The target is the transcriptional regulator SlyA from Eubacteriales.

Target sequence: MKNIKSILLLRDLVDSYEAACKPICRSIKLSKTAFDILVFLTDNPEYDTAKDISKYRAIEPNKVSFNVERLVEEGYLERHSVPGDRRKIRLVCTEKVQAIMEQEREISEKFYSTVLEGLSDEDISRFEQYIEIICHNIEQLRHT

Starting binder sequence: MSEVLAIMLLIVIYLIMQYKRLREELKKSNNPEIREEIKKDLKKVKAILGNLMSQSKSYIKKFEKEIKKKKRKKR

This is the structural model for those sequences.
Amino acid sequence: MKNIKSILLLRDLVDSYEAACKPICRSIKLSKTAFDILVFLTDNPEYDTAKDISKYRAIEPNKVSFNVERLVEEGYLERHSVPGDRRKIRLVCTEKVQAIMEQEREISEKFYSTVLEGLSDEDISRFEQYIEIICHNIEQLRHT
Amino acid sequence: MSEVLAIMLLIVIYLIMQYKRLREELKKSNNPEIREEIKKDLKKVKAILGNLMSQSKSYIKKFEKEIKKKKRKKR
């Protein structure tokens, strides 16, 4: 497999997921980044600060700050201070987010199913076996 | 740099396969404790997938910038 082909496939994969989510973003009038922040906080409840969002989603801090402010203004997020740590602000999704994230889950599940379409159970098992070997080798590198 | 992106693609595909497997296991299970563990695993896989896809987007942008820099220096 050529490296350029792999890059194009990965780009197409990411772009296709974003395109699948676009109708939700349009209907609720949120930017792609604002929507991504809500997905992150929903899927990663242990990571709930602006710093966490920037770190794990590779989003520039000023872009996170801008979109968090909008999400708070629109009633999607609340800022909560942490007892004993005045510098830490937790971002909490409000009930307004629940229906939106259920729609995102349905889109994600359909997207994953489409990506795997045409692969037999045997095809998937063989691919998984190859990846498990690679994962084992990576784990050995971490312990040396 | 391009080798990292190829590996990221393989990992993303693997995680999508793991999500499908966990969904199938959830459909088959009637035990509430097992169902809750599968649901926890589904959440973890989805979280890792989302983070990895977002990191991939950032890394692809960096790769494209490096290519453009090399073309401009040759001119």

All structures and binding effects described here are computed, not measured.

The first variant places arginine in place of the binder's Lys43, in helix 2, and predicted binding moves upward. Lysine only grazes the target's Asp43, whereas arginine packs against both Asp43 and Pro45, probably helped by its broader charged tip. Binder Ile16 also gains contact with the target's Val115. This variant becomes the running best.

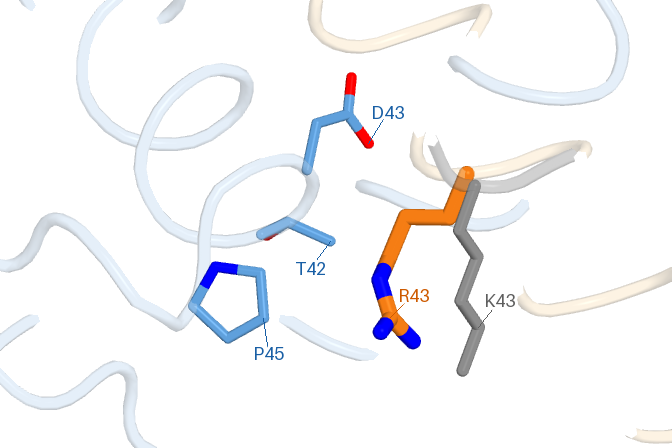
Arginine (orange) in place of binder Lys43 (gray), with target residues Thr42, Asp43 and Pro45 in blue. Here and below, any dashes link polar atoms that lie close in one sampled model; the text follows the consensus of the predictions, so the two can differ.

Glutamine in place of Ile16, in helix 1, gives a worse predicted binder and is dropped. Isoleucine rests against the target's Tyr112, Val115 and Leu116. Glutamine keeps the first two but loses Leu116, and its polar amide is probably a poor match for this hydrophobic patch.

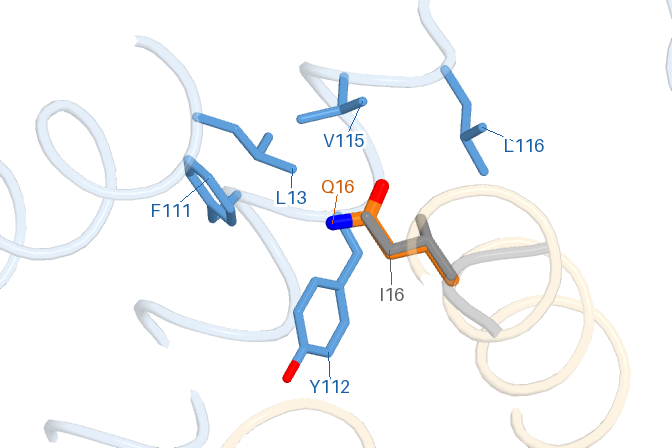
Glutamine in place of binder Ile16, with target Tyr112, Val115 and Leu116.

The binder bearing histidine in place of Ala47 and tyrosine in place of Gly50 is predicted to underperform the running best by a wide margin, and is discarded. Histidine trades alanine's contact with target Asp43 for a hydrogen bond to Asn44. Tyrosine packs against target Val39 and Arg57, where glycine made little contact. Binder Ser2 and Ile16 lose contacts. The added bulk may disturb the seating of helix 2, though neither mutation can be singled out.

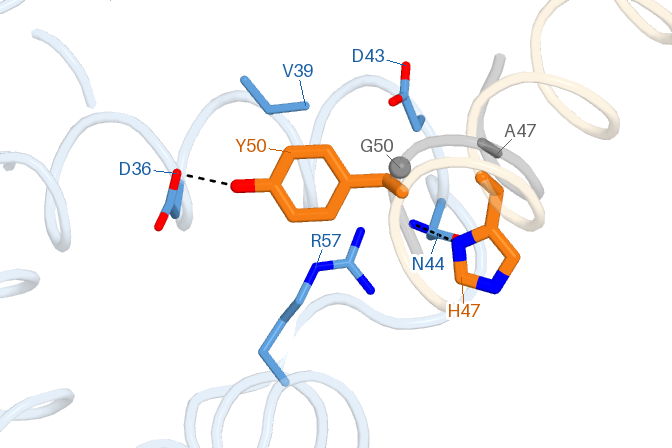
Histidine and tyrosine in place of binder Ala47 and Gly50, with target Val39, Asp43, Asn44 and Arg57.

With glutamine in place of Asn51, predicted binding goes down, so asparagine stays. Asparagine lies against the target's Phe40 and hydrogen-bonds to Asn44 and Arg57. Glutamine only brushes target Tyr56 and Arg57, and binder Gln55 loses its hydrogen bonds to the backbone of target Lys55 and Tyr56. One extra methylene appears enough to misalign this polar network.

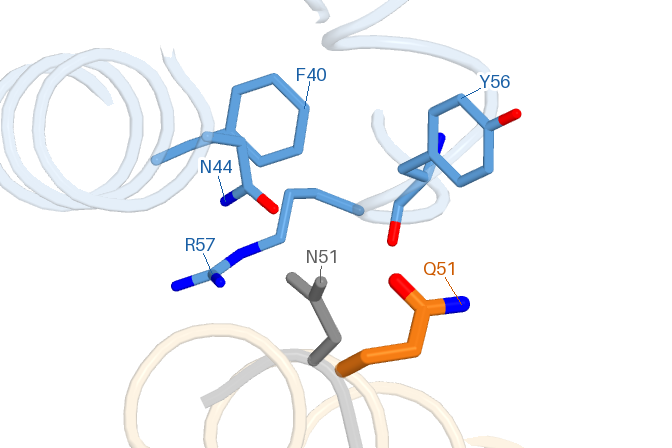
Glutamine in place of binder Asn51, with target Phe40, Asn44, Tyr56 and Arg57.

Glutamate in place of Ala47 gives a much worse predicted binder and is rejected. The model cannot place this variant reliably, so its contacts are unknown. Alanine sits against the target's Asp43, where a larger, negative side chain could plausibly cause both crowding and repulsion.

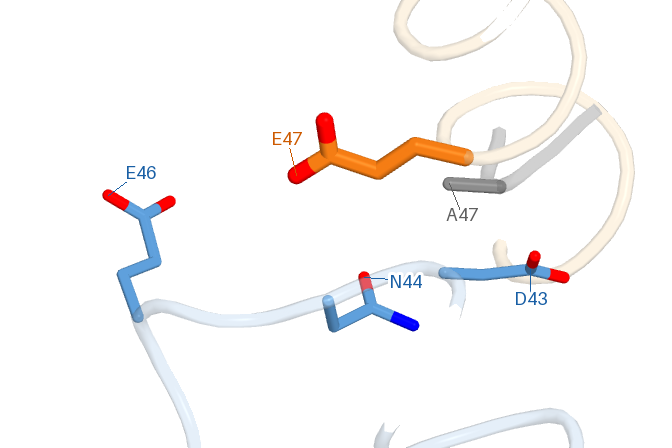
Glutamate in place of binder Ala47, with target Asp43, Asn44 and Glu46.

The binder bearing lysine in place of Leu5 and proline in place of Leu10 falls short of the running best in predicted binding and is set aside. Binder Leu5 packs against target Ile7 and Leu10, whereas lysine finds no stable partner. Proline retains little of leucine's contact with target Phe127, and binder Ser2 and Val12 also lose contacts. Lost hydrophobic packing and distortion of helix 1 by proline could both contribute.

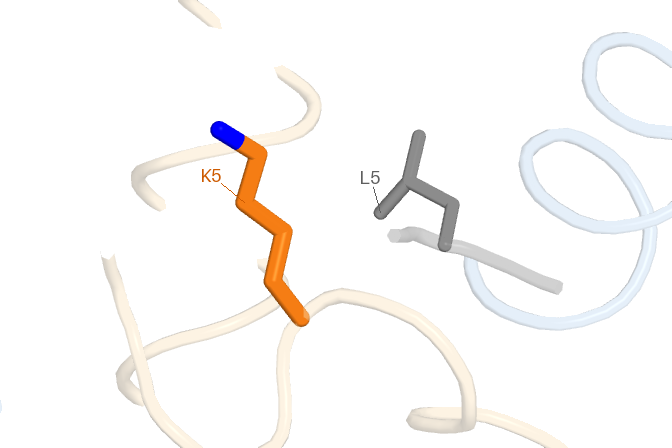
Lysine in place of binder Leu5, with the old binder laid onto the new pose and no target residue near enough to draw.

For leucine in place of Ile13 together with methionine in place of Lys20, the predicted direction is upward. Both side chains at position 13 contact the target's Phe127. Lys20 packs against target Leu116 and Ile124 and forms a salt bridge with Asp121, while methionine lies against Tyr112, Ser113 and Leu116. A nonpolar chain may suit that surface, although the two mutations are not tested separately. Despite contacts lost at binder Ser2 and Ile16, this variant becomes the running best.

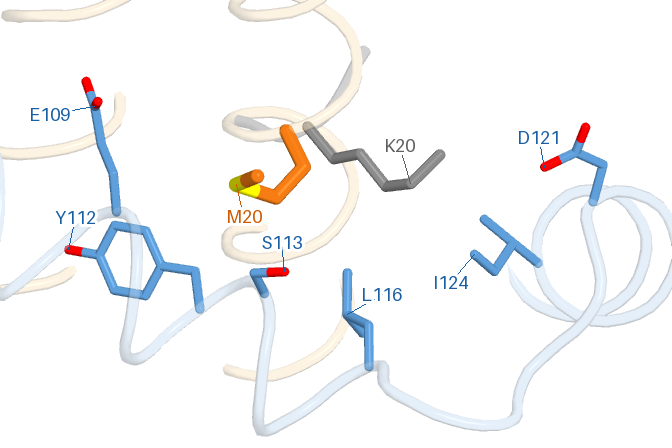
Methionine in place of binder Lys20, with target Tyr112, Ser113, Leu116, Asp121 and Ile124.

Lysine in place of Glu24 with glycine in place of Ala47 brings no real change in predicted binding, and neither is kept. Lysine forms a salt bridge with the target's Asp121, where glutamate had no lasting contact. Glycine gives up most of alanine's packing against target Asp43. The effects may cancel, or both may be small.

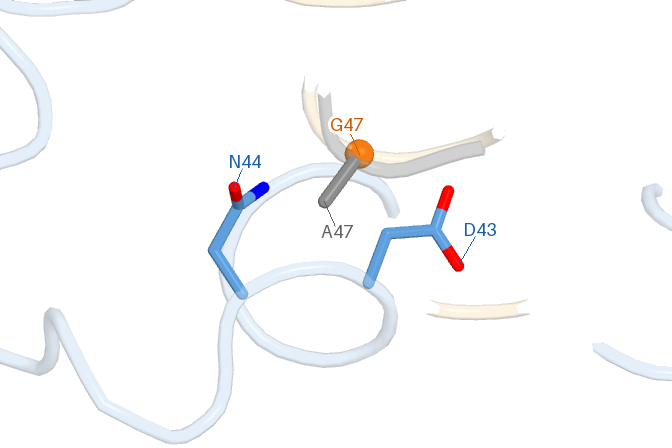
Glycine in place of binder Ala47, with target Asp43 and Asn44.

The binder bearing serine in place of Met20 and lysine in place of Leu49 is predicted to perform far below the running best and is discarded. Serine loses methionine's contacts with target Tyr112 and Ser113 and scarcely reaches Leu116. Lysine packs against target Tyr112, as leucine does, and adds a hydrogen bond to it. Both mutations make the binder more polar around this aromatic ring, which may explain the decline.

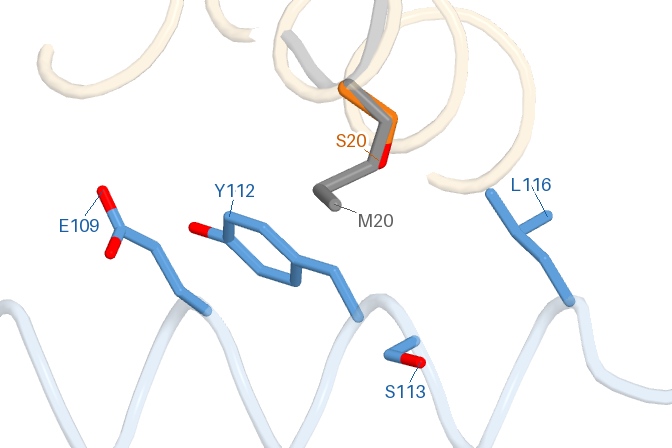
Serine in place of binder Met20, with target Tyr112, Ser113 and Leu116.

Phenylalanine in place of Met17 leaves predicted binding about level and is not adopted. Methionine touches the target's Leu116, Ile124, Phe127 and Glu128. The ring keeps only Ile124 and Phe127, while binder Arg21 gains packing against Glu128. The site appears to accept either large hydrophobic side chain.

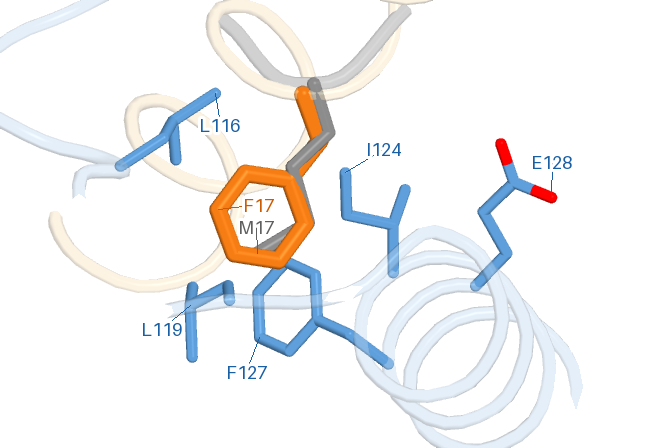
Phenylalanine in place of binder Met17, with target Leu116, Ile124, Phe127 and Glu128.

Serine in place of Met20 with tryptophan in place of Asn51 gives a far worse predicted binder, which is dropped. Serine again barely reaches the target's Leu116. Tryptophan packs against target Tyr56 but forfeits asparagine's contacts with Phe40, Asn44 and Arg57. Binder Gly50 gains a backbone hydrogen bond to target Arg57, while Gln55 loses its bonds to the target backbone. Both sites are disrupted, so the loss cannot be assigned to one.

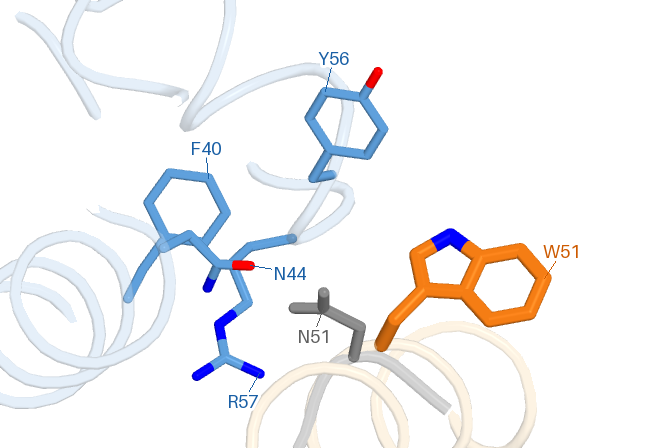
Tryptophan in place of binder Asn51, with target Phe40, Asn44, Tyr56 and Arg57.

The binder bearing phenylalanine in place of Leu10 is predicted to perform like the running best, and leucine is retained. The ring preserves contact with the target's Phe127 and extends to Ile131. There seems to be room for a larger hydrophobic group, but little benefit from it.

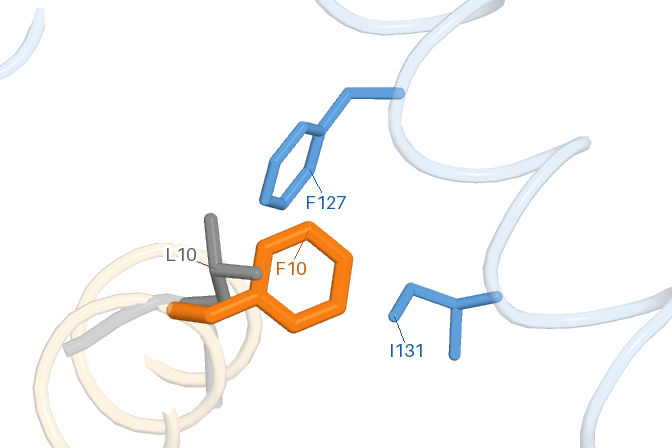
Phenylalanine in place of binder Leu10, with target Phe127 and Ile131.

With glutamine in place of Glu3 and lysine in place of Arg23, predicted binding holds steady, and neither is carried forward. Either residue at position 3 only skims the target's Asn3. Lysine preserves the packing and salt bridge with target Glu109. It also avoids arginine's close approach to the like-charged target Arg105, with no evident gain.

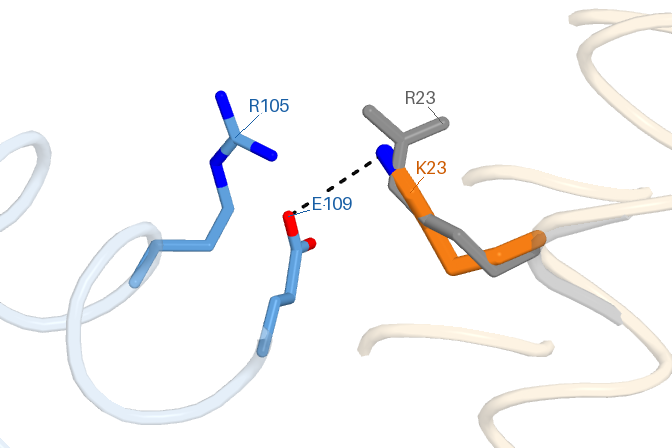
Lysine in place of binder Arg23, with target Arg105 and Glu109.

Glutamine in place of Glu3 with arginine in place of Lys57 yields essentially no change in predicted binding, so the running best stands. Position 3 remains peripheral. Arginine keeps lysine's contact with target Val14 and salt bridge with Glu18, adds a bridge to Asp15, and avoids the positive Lys32. Binder Arg43 gains polar contacts and Gln55 loses one. The contacts do not explain why the extra charge pairing brings no advantage.

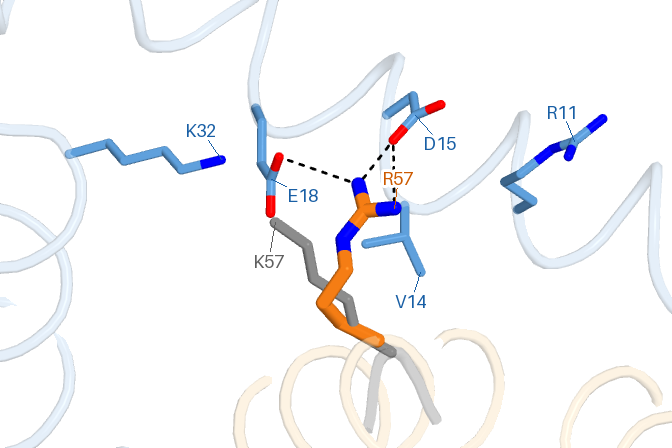
Arginine in place of binder Lys57, with target Val14, Asp15, Glu18 and Lys32.

The binder bearing tryptophan in place of Tyr19 and glutamate in place of Arg43 greatly underperforms the running best in the prediction and is rejected. Tryptophan keeps the packing against target Glu109 and Tyr112 and adds Ser108, but loses tyrosine's hydrogen bond to Glu109. Glutamate loses arginine's contact with target Pro45 and hardly touches Asp43, which may repel it. Other helix 1 contacts also shift, and either mutation could be responsible.

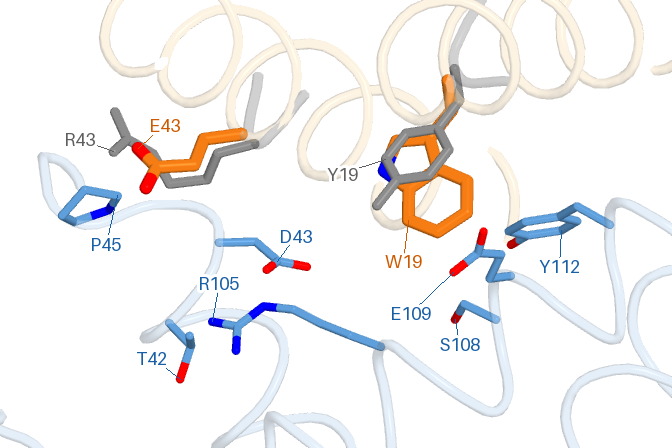
Tryptophan and glutamate in place of binder Tyr19 and Arg43, with target Asp43, Pro45, Ser108, Glu109 and Tyr112.

Valine in place of Leu49 moves predicted binding in neither direction and is not kept. Both side chains pack against the target's Tyr112, suggesting that a smaller hydrophobic group suffices. Binder Arg21 and Arg43 gain contacts, while Val12 loses one.

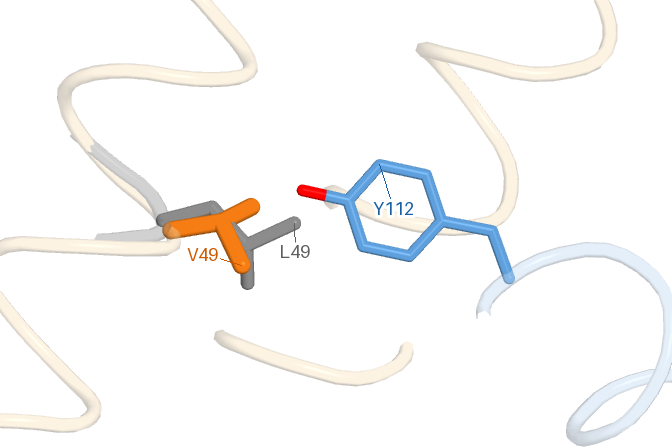
Valine in place of binder Leu49, with target Tyr112.

The best design overall carries leucine in place of Ile13, methionine in place of Lys20 and arginine in place of Lys43. It is predicted to bind better than the starting design, with a confidently modelled interface.

Final binder sequence: MSEVLAIMLLIVLYLIMQYMRLREELKKSNNPEIREEIKKDLRKVKAILGNLMSQSKSYIKKFEKEIKKKKRKKR

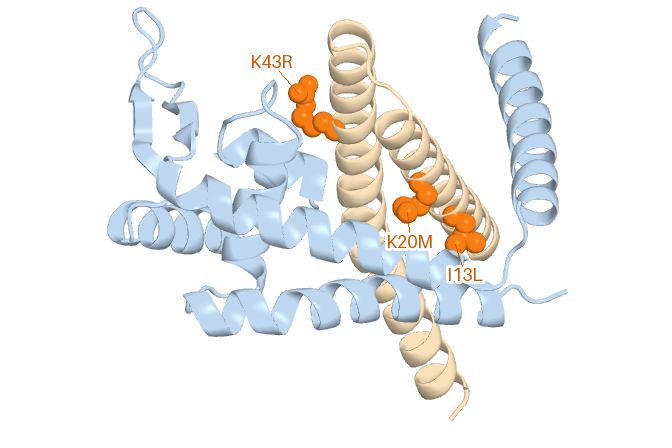
The final complex, with the target in pale blue, the binder in pale orange and the mutated side chains as orange spheres.

Against SlyA, the predictions favor a hydrophobic face on helix 1. Binder positions 5 and 9 cover the target's N-terminal helix, positions 10, 13 and 17 meet its Phe127, and positions 16 and 20, joined by 49 on helix 2, cover the patch around its Tyr112 and Leu116. Phenylalanine at 10 or 17 and valine at 49 are tolerated. Every variant that introduces a polar side chain on these surfaces has weaker predicted binding, although only position 16 is tested alone.

Beside the target's Asp43, the predictions favor arginine at binder position 43 and a small residue at 47. They also favor asparagine at 51, which bonds to target Asn44 and Arg57. Binder Tyr19 and a positive residue at 23 engage target Glu109, and a positive residue at 57 pairs with target Glu18. The changes to avoid are glutamate at 47, a longer side chain at 51 and, on the evidence of paired mutations only, glutamate at 43, added bulk at 47 and 50, and proline within helix 1. Variants that add salt bridges at 24 or 57 show no predicted benefit.